Scientist: A tyrosine stands out at one edge of this site, next to last in the target chain, an ADP-ribosyl-(dinitrogen reductase) hydrolase from Acinetobacter. The binder is a nanobody, numbered sequentially rather than by an antibody scheme.

Target: MTCDEPDLEFHFSTQILQKLDEKHGVTIEEVYEAFDNSDGRTLIDTREKHKSNPPTEWFISQTRKGRSLKICYVFDPDTNTIFVKTAYEPNQEEVRIFNKYA

Starting nanobody: EVQLVESGGGLVQPGGSLRLSCAASGFTFDGYTMYWVRQAPGKGLEWVATIYGPRGDKYYVDSVKGRFTISRDNAKKSLYLQMNSLRAEDTAVYYCARIGKVRRSSSSGRLYKLYRGQGTLVTVSS

Structure prediction before any mutation:
């Protein structure tokens, strides 16, 4: 365990895949590109407080084509898995908050 | 290179206290969410606490709430876990950790990993 560090898994539930496609027009590839382009800084999603699980984190990054995306996820260290909760184009307030506080 | 080095573990009686430290280097510490995780003998890795971003919001697993406090000192690039009212079930190797990208020269190297140190052993025993 201490000498080997397996890769993190990314999980997209069926409901999340449908939401990304139908509501936001975001592909899984764009989500991966946004993660790849991120420097790893995140903020907490203030809409989800007092959960027993680790809280939802979010960041803003860009796809390879330059599309700005806000990605929301929960990291579960117990299963070594990133559970993607949503991804969509951020509004200006979200961009300002991320740039100011992250 | 990213390095995380835990210290401060030891043998303590139930009800006692310990303060764990984690020295970080090789990255811009201030912006990264940091974790404490632990592994008890014969068990898997368990999340203990998270300290988020520059604001320092803190979250804990239910079993340690009110007893453990995560904190950071950005100037010293250090993460801490203050453990009070220790119980036998807190016995474990404790790791500080961060999520990071694995950078490779090939396209297949764009993966995320949990970076952690070698850990520090906490034993709570009468």
């Amino acid at each position: 365990m201490t000498c080997d560090e397996p890769d993190l898994e990314f999980h997209f539930s069926t409901q999340i895949l449908q939401k990304l496609d139908e509501k936001h027009g975001v592909t899984i590839e764009e989500v991966y590109e946004a993660f790849d382009n991120s420097d790893g800084r995140t903020l907490i999603d203030t809409r989800e407080k007092h959960k027993s699980n680790p809280p939802t984190e979010w960041f803003i990054s860009q796809t390879r084509k330059g599309r700005s995306l806000k990605i929301c996820y929960v990291f579960d260290p117990d299963t070594n898995t990133i559970f993607v909760k949503t991804a969509y184009e951020p509004n200006q307030e979200e961009v300002r908050i991320f740039n100011k506080y992250a | 290179e990213v390095q995380l080095v835990e210290s401060g573990g030891g043998l303590v009686q139930p009800g006692g206290s310990l303060r764990l430290s984690c020295a970080a280097s090789g990255f811009t510490f201030d912006g990264y969410t940091m974790y404490w995780v632990r592994q008890a003998p014969g068990k898997g890795l368990e999340w203990v606490a998270t300290i988020y971003g520059p604001r320092g919001d803190k979250y804990y697993v239910d079993s340690v709430k009110g007893r453990f406090t995560i904190s950071r000192d950005n100037a010293k690039k250090s993460l801490y876990l203050q453990m009070n009212s220790l119980r036998a079930e807190d016995t474990a190797v404790y790791y500080c950790a961060r999520i990071g990208k694995v950078r490779r020269s090939s396209s297949s190297g764009r993966l995320y990993k949990l970076y952690r140190g070698q850990g520090t052993l906490v034993t709570v025993s009468s």

Colleague: The structures and all effects on binding are computed, with no experiment behind them. Each candidate builds on the running best and is compared with it.

Scientist: What does Y112R do in CDR3?

Colleague: It brings a large predicted loss. Tyr112 lies against the target's Leu8, Phe10 and Phe35, a nonpolar patch that probably resists a charge. With arginine, the complex cannot be modelled reliably.

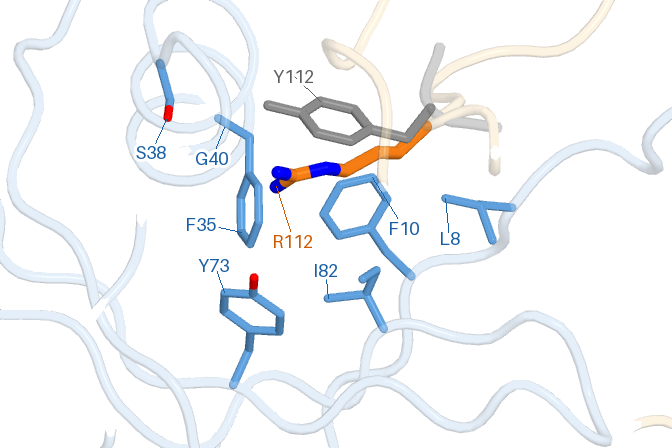
Y112R, with the old side chain gray, the new one orange and target residues blue, including Leu8, Phe10 and Phe35. Here and below, any dashes link polar atoms that lie close in one sampled model; the text follows the consensus of the predictions, so the two can differ.

Scientist: And L111R, next door?

Colleague: Predicted binding holds level, so the starting design stays. Leucine's contact with target Asp7 becomes a salt bridge, whose attraction may only repay the cost of shedding water.

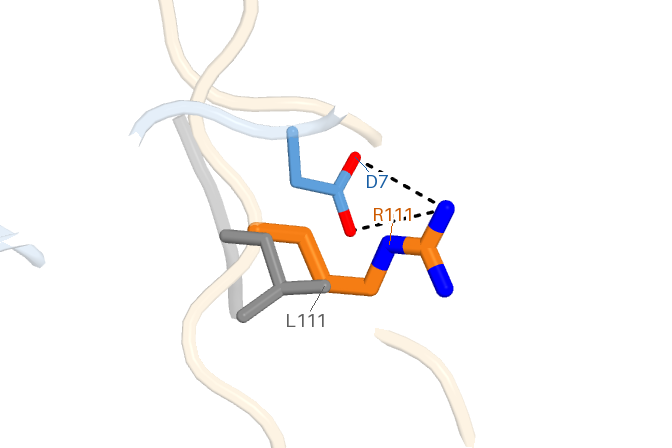
L111R beside target Asp7.

Scientist: What about P54I/I99L, in CDR2 and CDR3?

Colleague: A large predicted gain makes this the running best. Ile54 keeps proline's contacts with target Tyr101 and Ala102 and adds a backbone hydrogen bond to Tyr101, plausibly because it has the amide hydrogen proline lacks. Leu99 touches target Leu8 and Phe75, as isoleucine does. Binder Thr33 also gains bonds to the target backbone at Gly40 and Thr42. Neither mutation can take sole credit.

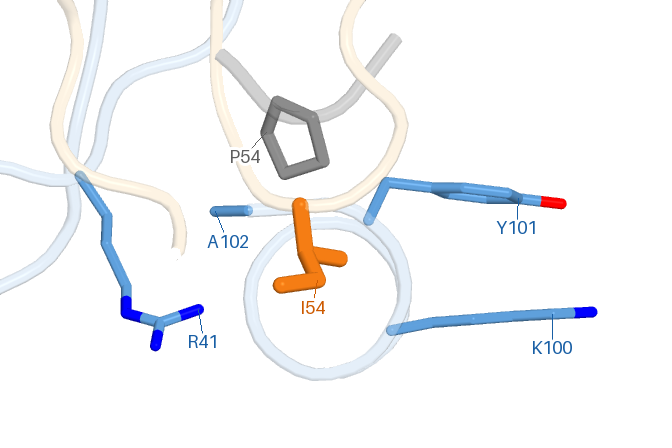
P54I with target Arg41, Lys100, Tyr101 and Ala102.

Scientist: How does G31Y fare in CDR1?

Colleague: The predicted loss is large. Glycine only grazes target Gly40 and Arg41. Tyrosine rests against Arg41, but the hydrogen bonds from binder Asp30 to Arg41 and from binder Ile54 to target Tyr101 disappear, suggesting that its bulk shifts the fit.

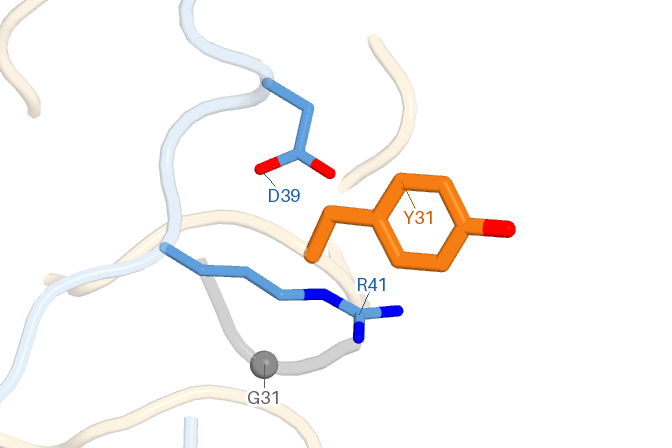
G31Y near target Asp39 and Arg41.

Scientist: And F29D, in the same loop?

Colleague: That is a predicted gain, and it is carried forward. Phe29 has no lasting target contact, while Asp29 sits near target Asp39, a like charge, which cannot explain the improvement. The benefit may be indirect: binder Arg98 gains a bond to Asp39's backbone, and binder Tyr59 reaches target Lys49.

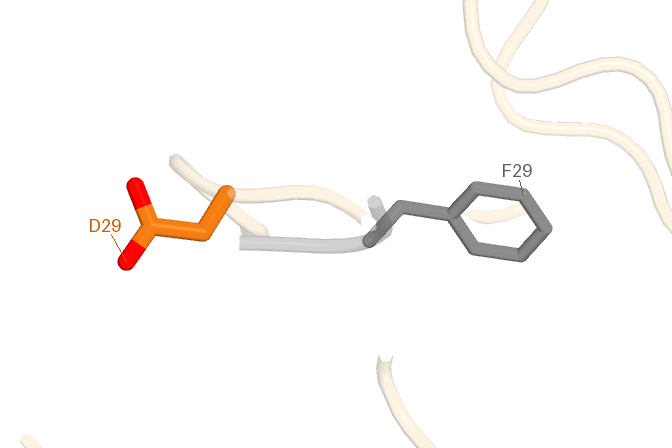
F29D, with the old binder overlaid on the new pose and no target residue near enough to draw.

Scientist: What comes of R55G/R110K, in CDR2 and CDR3?

Colleague: A predicted loss. Gly55 keeps the backbone bond to target Tyr101 but gives up arginine's packing against it. Position 110 goes from brushing target Tyr32 and Asp36 to brushing Asp7. The lost packing may matter, though the two effects are not separated.

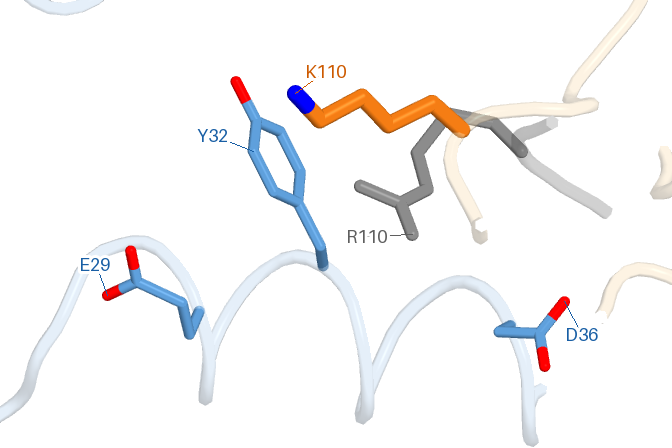
R110K with target Glu29, Tyr32 and Asp36.

Scientist: What happens with Y112F?

Colleague: The prediction hardly moves, and tyrosine stays. Phenylalanine drops the hydrogen bond to target Tyr73 but still meets Leu8, Phe35 and Ser38, so the ring seems to matter more than the hydroxyl.

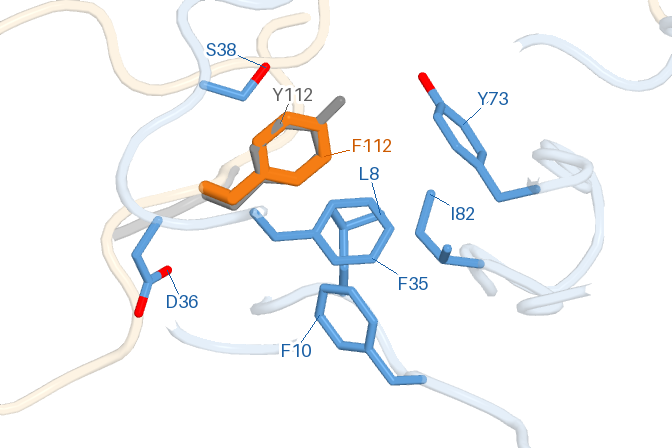
Y112F among target Leu8, Phe35, Ser38 and Tyr73.

Scientist: And R55M/L111I?

Colleague: Together they give a large predicted loss. Met55 still leans on target Tyr101, but without the backbone bond. Ile111 touches target Asp7, giving up leucine's packing and backbone bond with Asp36. Either change could be responsible.

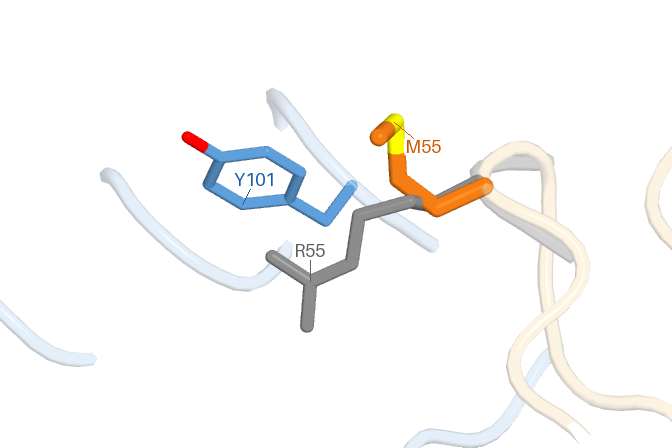
R55M beside target Tyr101.

Scientist: How about Y32G/Y112P, in CDR1 and CDR3?

Colleague: This candidate shows a predicted loss. Glycine removes the ring that lies against target Asp39 and Arg41. Proline still meets the nonpolar patch, but lacks Tyr112's bonds to target Asp36 and Tyr73. Both may contribute.

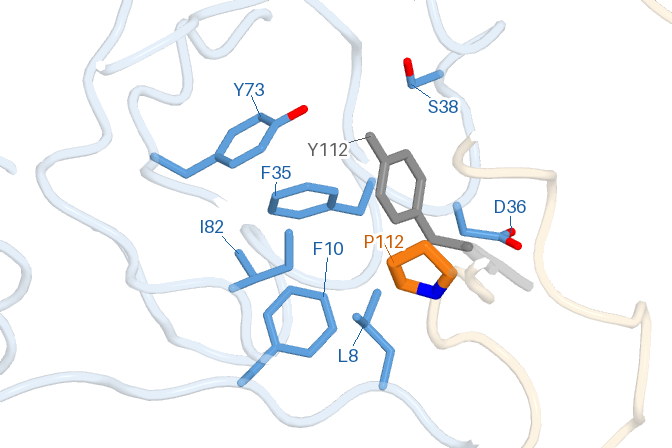
Y112P with target Leu8, Phe10, Phe35, Asp36 and Tyr73.

Scientist: What does T33S do in CDR1?

Colleague: It causes a large predicted loss. Serine keeps a hydrogen bond to target Thr42, but threonine's bonds to the backbone of Gly40 and Thr42 vanish. Threonine's extra methyl group probably holds the residue in a suitable orientation.

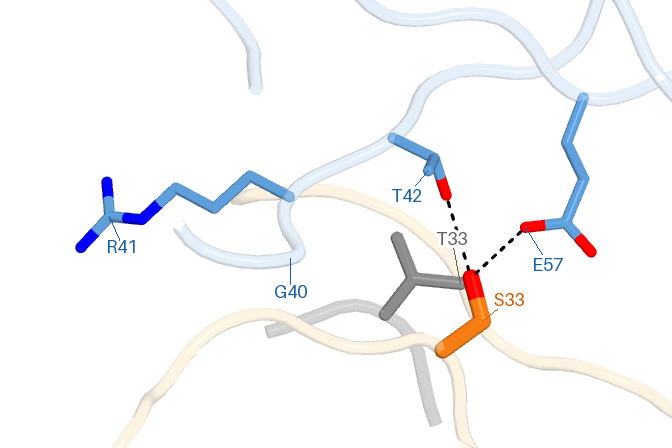
T33S with target Gly40, Arg41, Thr42 and Glu57.

Scientist: And I54P/K58T, both in CDR2?

Colleague: A large loss is predicted. Proline retains contact with target Ala102 but loses the packing and backbone bond with Tyr101, while binder Thr33 and Gly53 lose bonds to the target backbone. Neither residue at 58 steadily touches the target, so proline is the likelier cause, though it is not isolated.

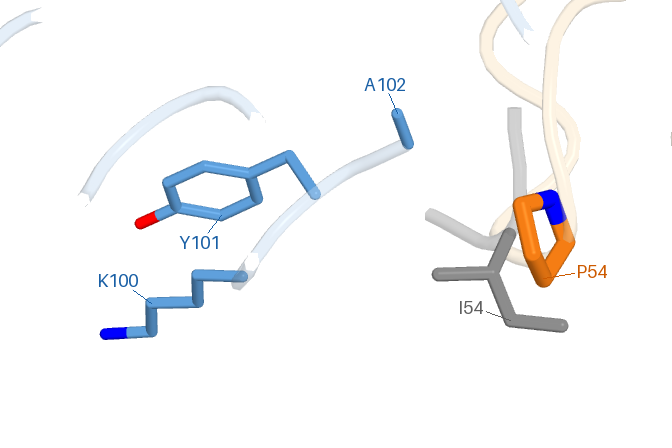
I54P beside target Lys100, Tyr101 and Ala102.

Scientist: What about L114F in CDR3?

Colleague: It comes out as a predicted loss. Leucine nestles among target Pro6, Leu8 and Phe75, whereas phenylalanine meets Phe75 and Pro77. The larger, flat ring apparently fits that spot less well.

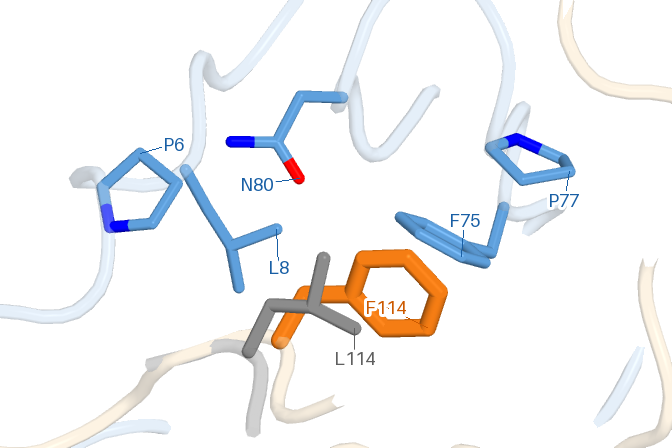
L114F among target Pro6, Leu8, Phe75 and Pro77.

Scientist: How does Y112H compare?

Colleague: It is a predicted loss. Histidine gives up the bond to target Tyr73 and forms new ones with Leu8 and Asp36. Since phenylalanine manages without the Tyr73 bond, the likelier problem is a more polar ring in nonpolar surroundings.

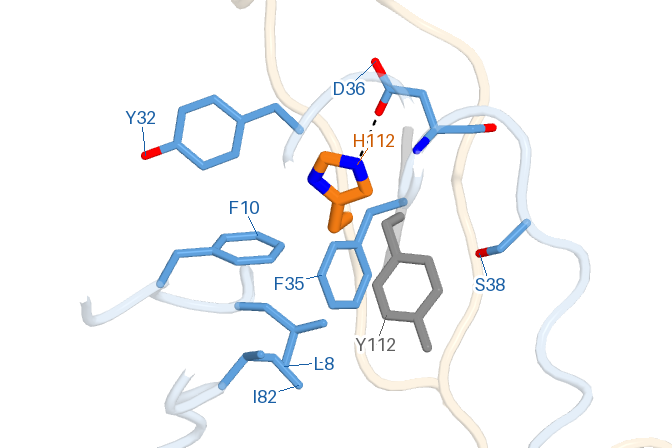
Y112H with target Leu8, Phe10, Phe35 and Asp36.

Scientist: And R55K?

Colleague: Predicted binding is essentially unchanged, so arginine remains. Lysine, also long and positive, preserves both the packing and the backbone bond with target Tyr101.

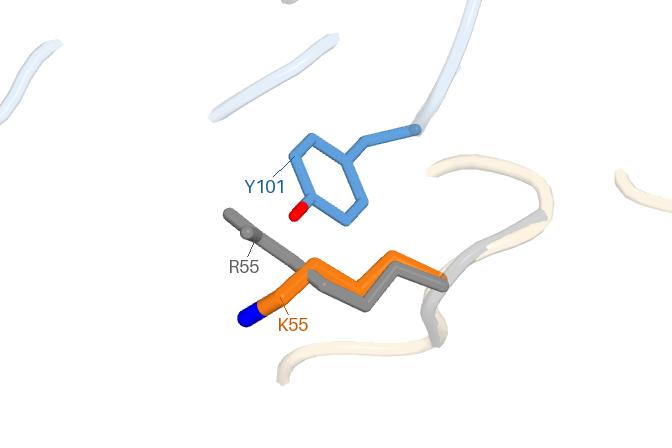
R55K next to target Tyr101.

Scientist: What follows from G53S in CDR2?

Colleague: A large predicted loss. Glycine pairs backbone to backbone with target Thr42. Serine still bonds to that backbone and touches target Ala102, but neighboring Ile54 in the binder loses its hold on target Tyr101. Even a small side chain seems to crowd this turn.

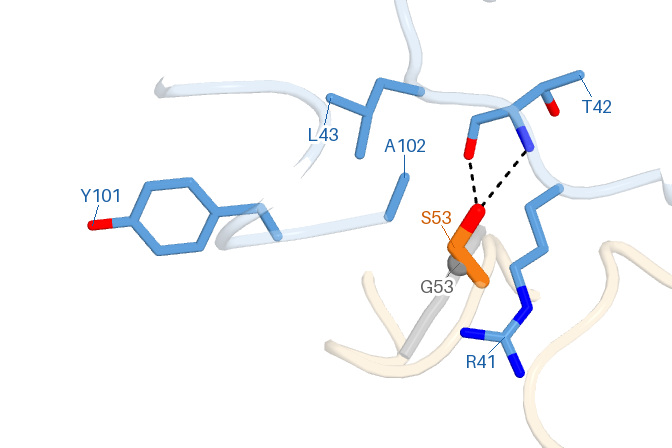
G53S with target Thr42, Tyr101 and Ala102.

Scientist: How about G31D/L99Y?

Colleague: The pair produces a large predicted loss. No trustworthy arrangement emerges, so new contacts cannot explain it. Tyrosine might overfill leucine's place against target Leu8 and Phe75, or aspartate might disturb the loop where glycine skims target Arg41.

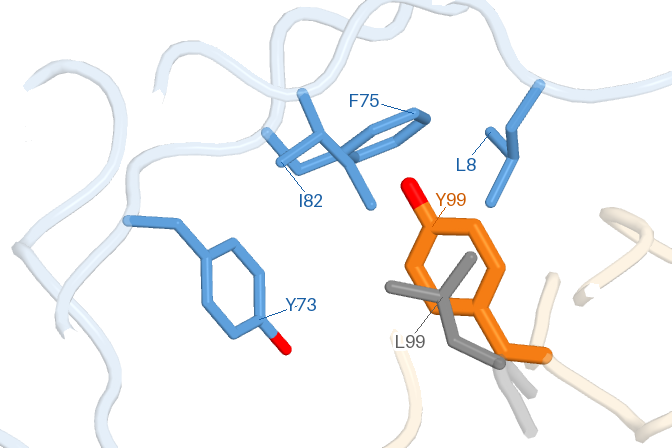
L99Y with target Leu8, Tyr73, Phe75 and Ile82.

Scientist: What does K101W do in CDR3?

Colleague: It leads to a predicted loss. Lysine touches target Asp36 and makes a backbone bond with Ser38. Tryptophan lies against both but loses that bond, and binder Leu111 lets go of Asp36, perhaps displaced by the bulky ring.

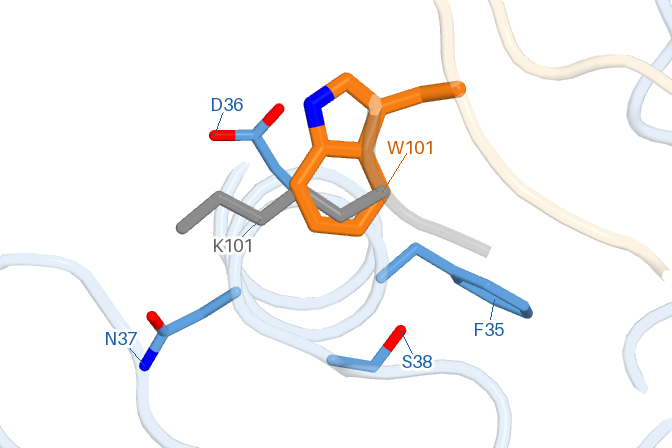
K101W beside target Phe35, Asp36, Asn37 and Ser38.

Scientist: And K101T?

Colleague: The prediction is about even, and lysine stays. Threonine keeps the target Asp36 contact and Ser38 bond, adding bonds to the backbone of Phe35 and Asp36. The positive charge appears dispensable.

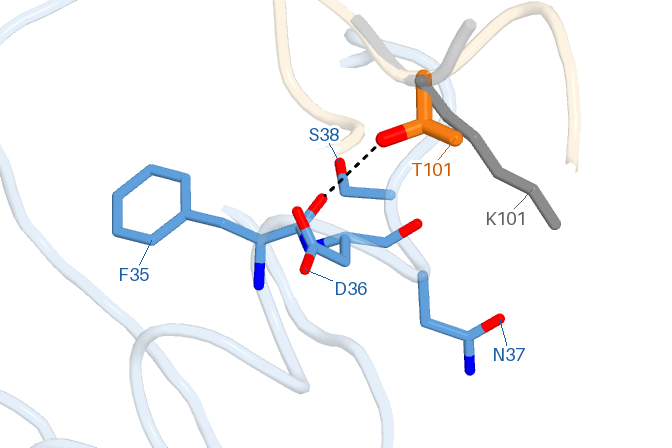
K101T beside target Phe35, Asp36, Asn37 and Ser38.

Scientist: Which design is best overall?

Colleague: The one carrying F29D/P54I/I99L, a large predicted gain over the start, with a confidently modelled interface.

Its sequence: EVQLVESGGGLVQPGGSLRLSCAASGFTDDGYTMYWVRQAPGKGLEWVATIYGIRGDKYYVDSVKGRFTISRDNAKKSLYLQMNSLRAEDTAVYYCARLGKVRRSSSSGRLYKLYRGQGTLVTVSS

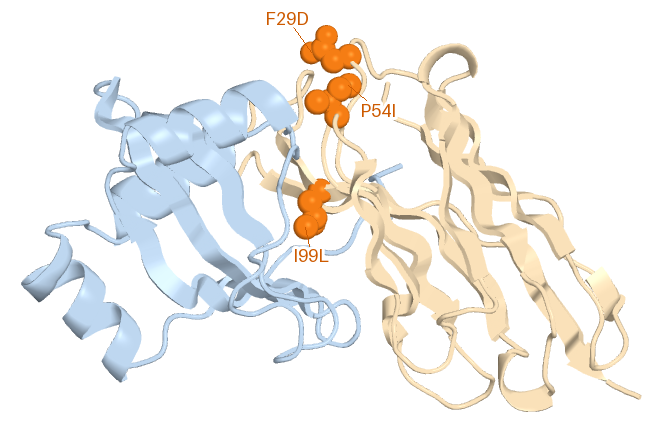
The final complex, with the target pale blue, the binder pale orange and side chains that differ from the start as orange spheres.

Scientist: So what does this target want from a binder?

Colleague: The predictions favor close backbone pairing with target Gly40, Thr42 and Tyr101. In the binder, that means threonine at 33, glycine at 53, isoleucine rather than proline at 54, and arginine or lysine at 55. They also favor nonpolar side chains over target Leu8, Phe35 and Phe75: tyrosine or phenylalanine at 112, and leucine at 99 and 114. Lysine or threonine at binder position 101 preserves the bond to target Ser38, and aspartate is preferred to phenylalanine at 29, for unclear reasons.

They disfavor added bulk at binder positions 31, 53, 101 and 114, and arginine or histidine at 112. A new contact tends to bring no predicted gain when it costs the backbone bonds nearby.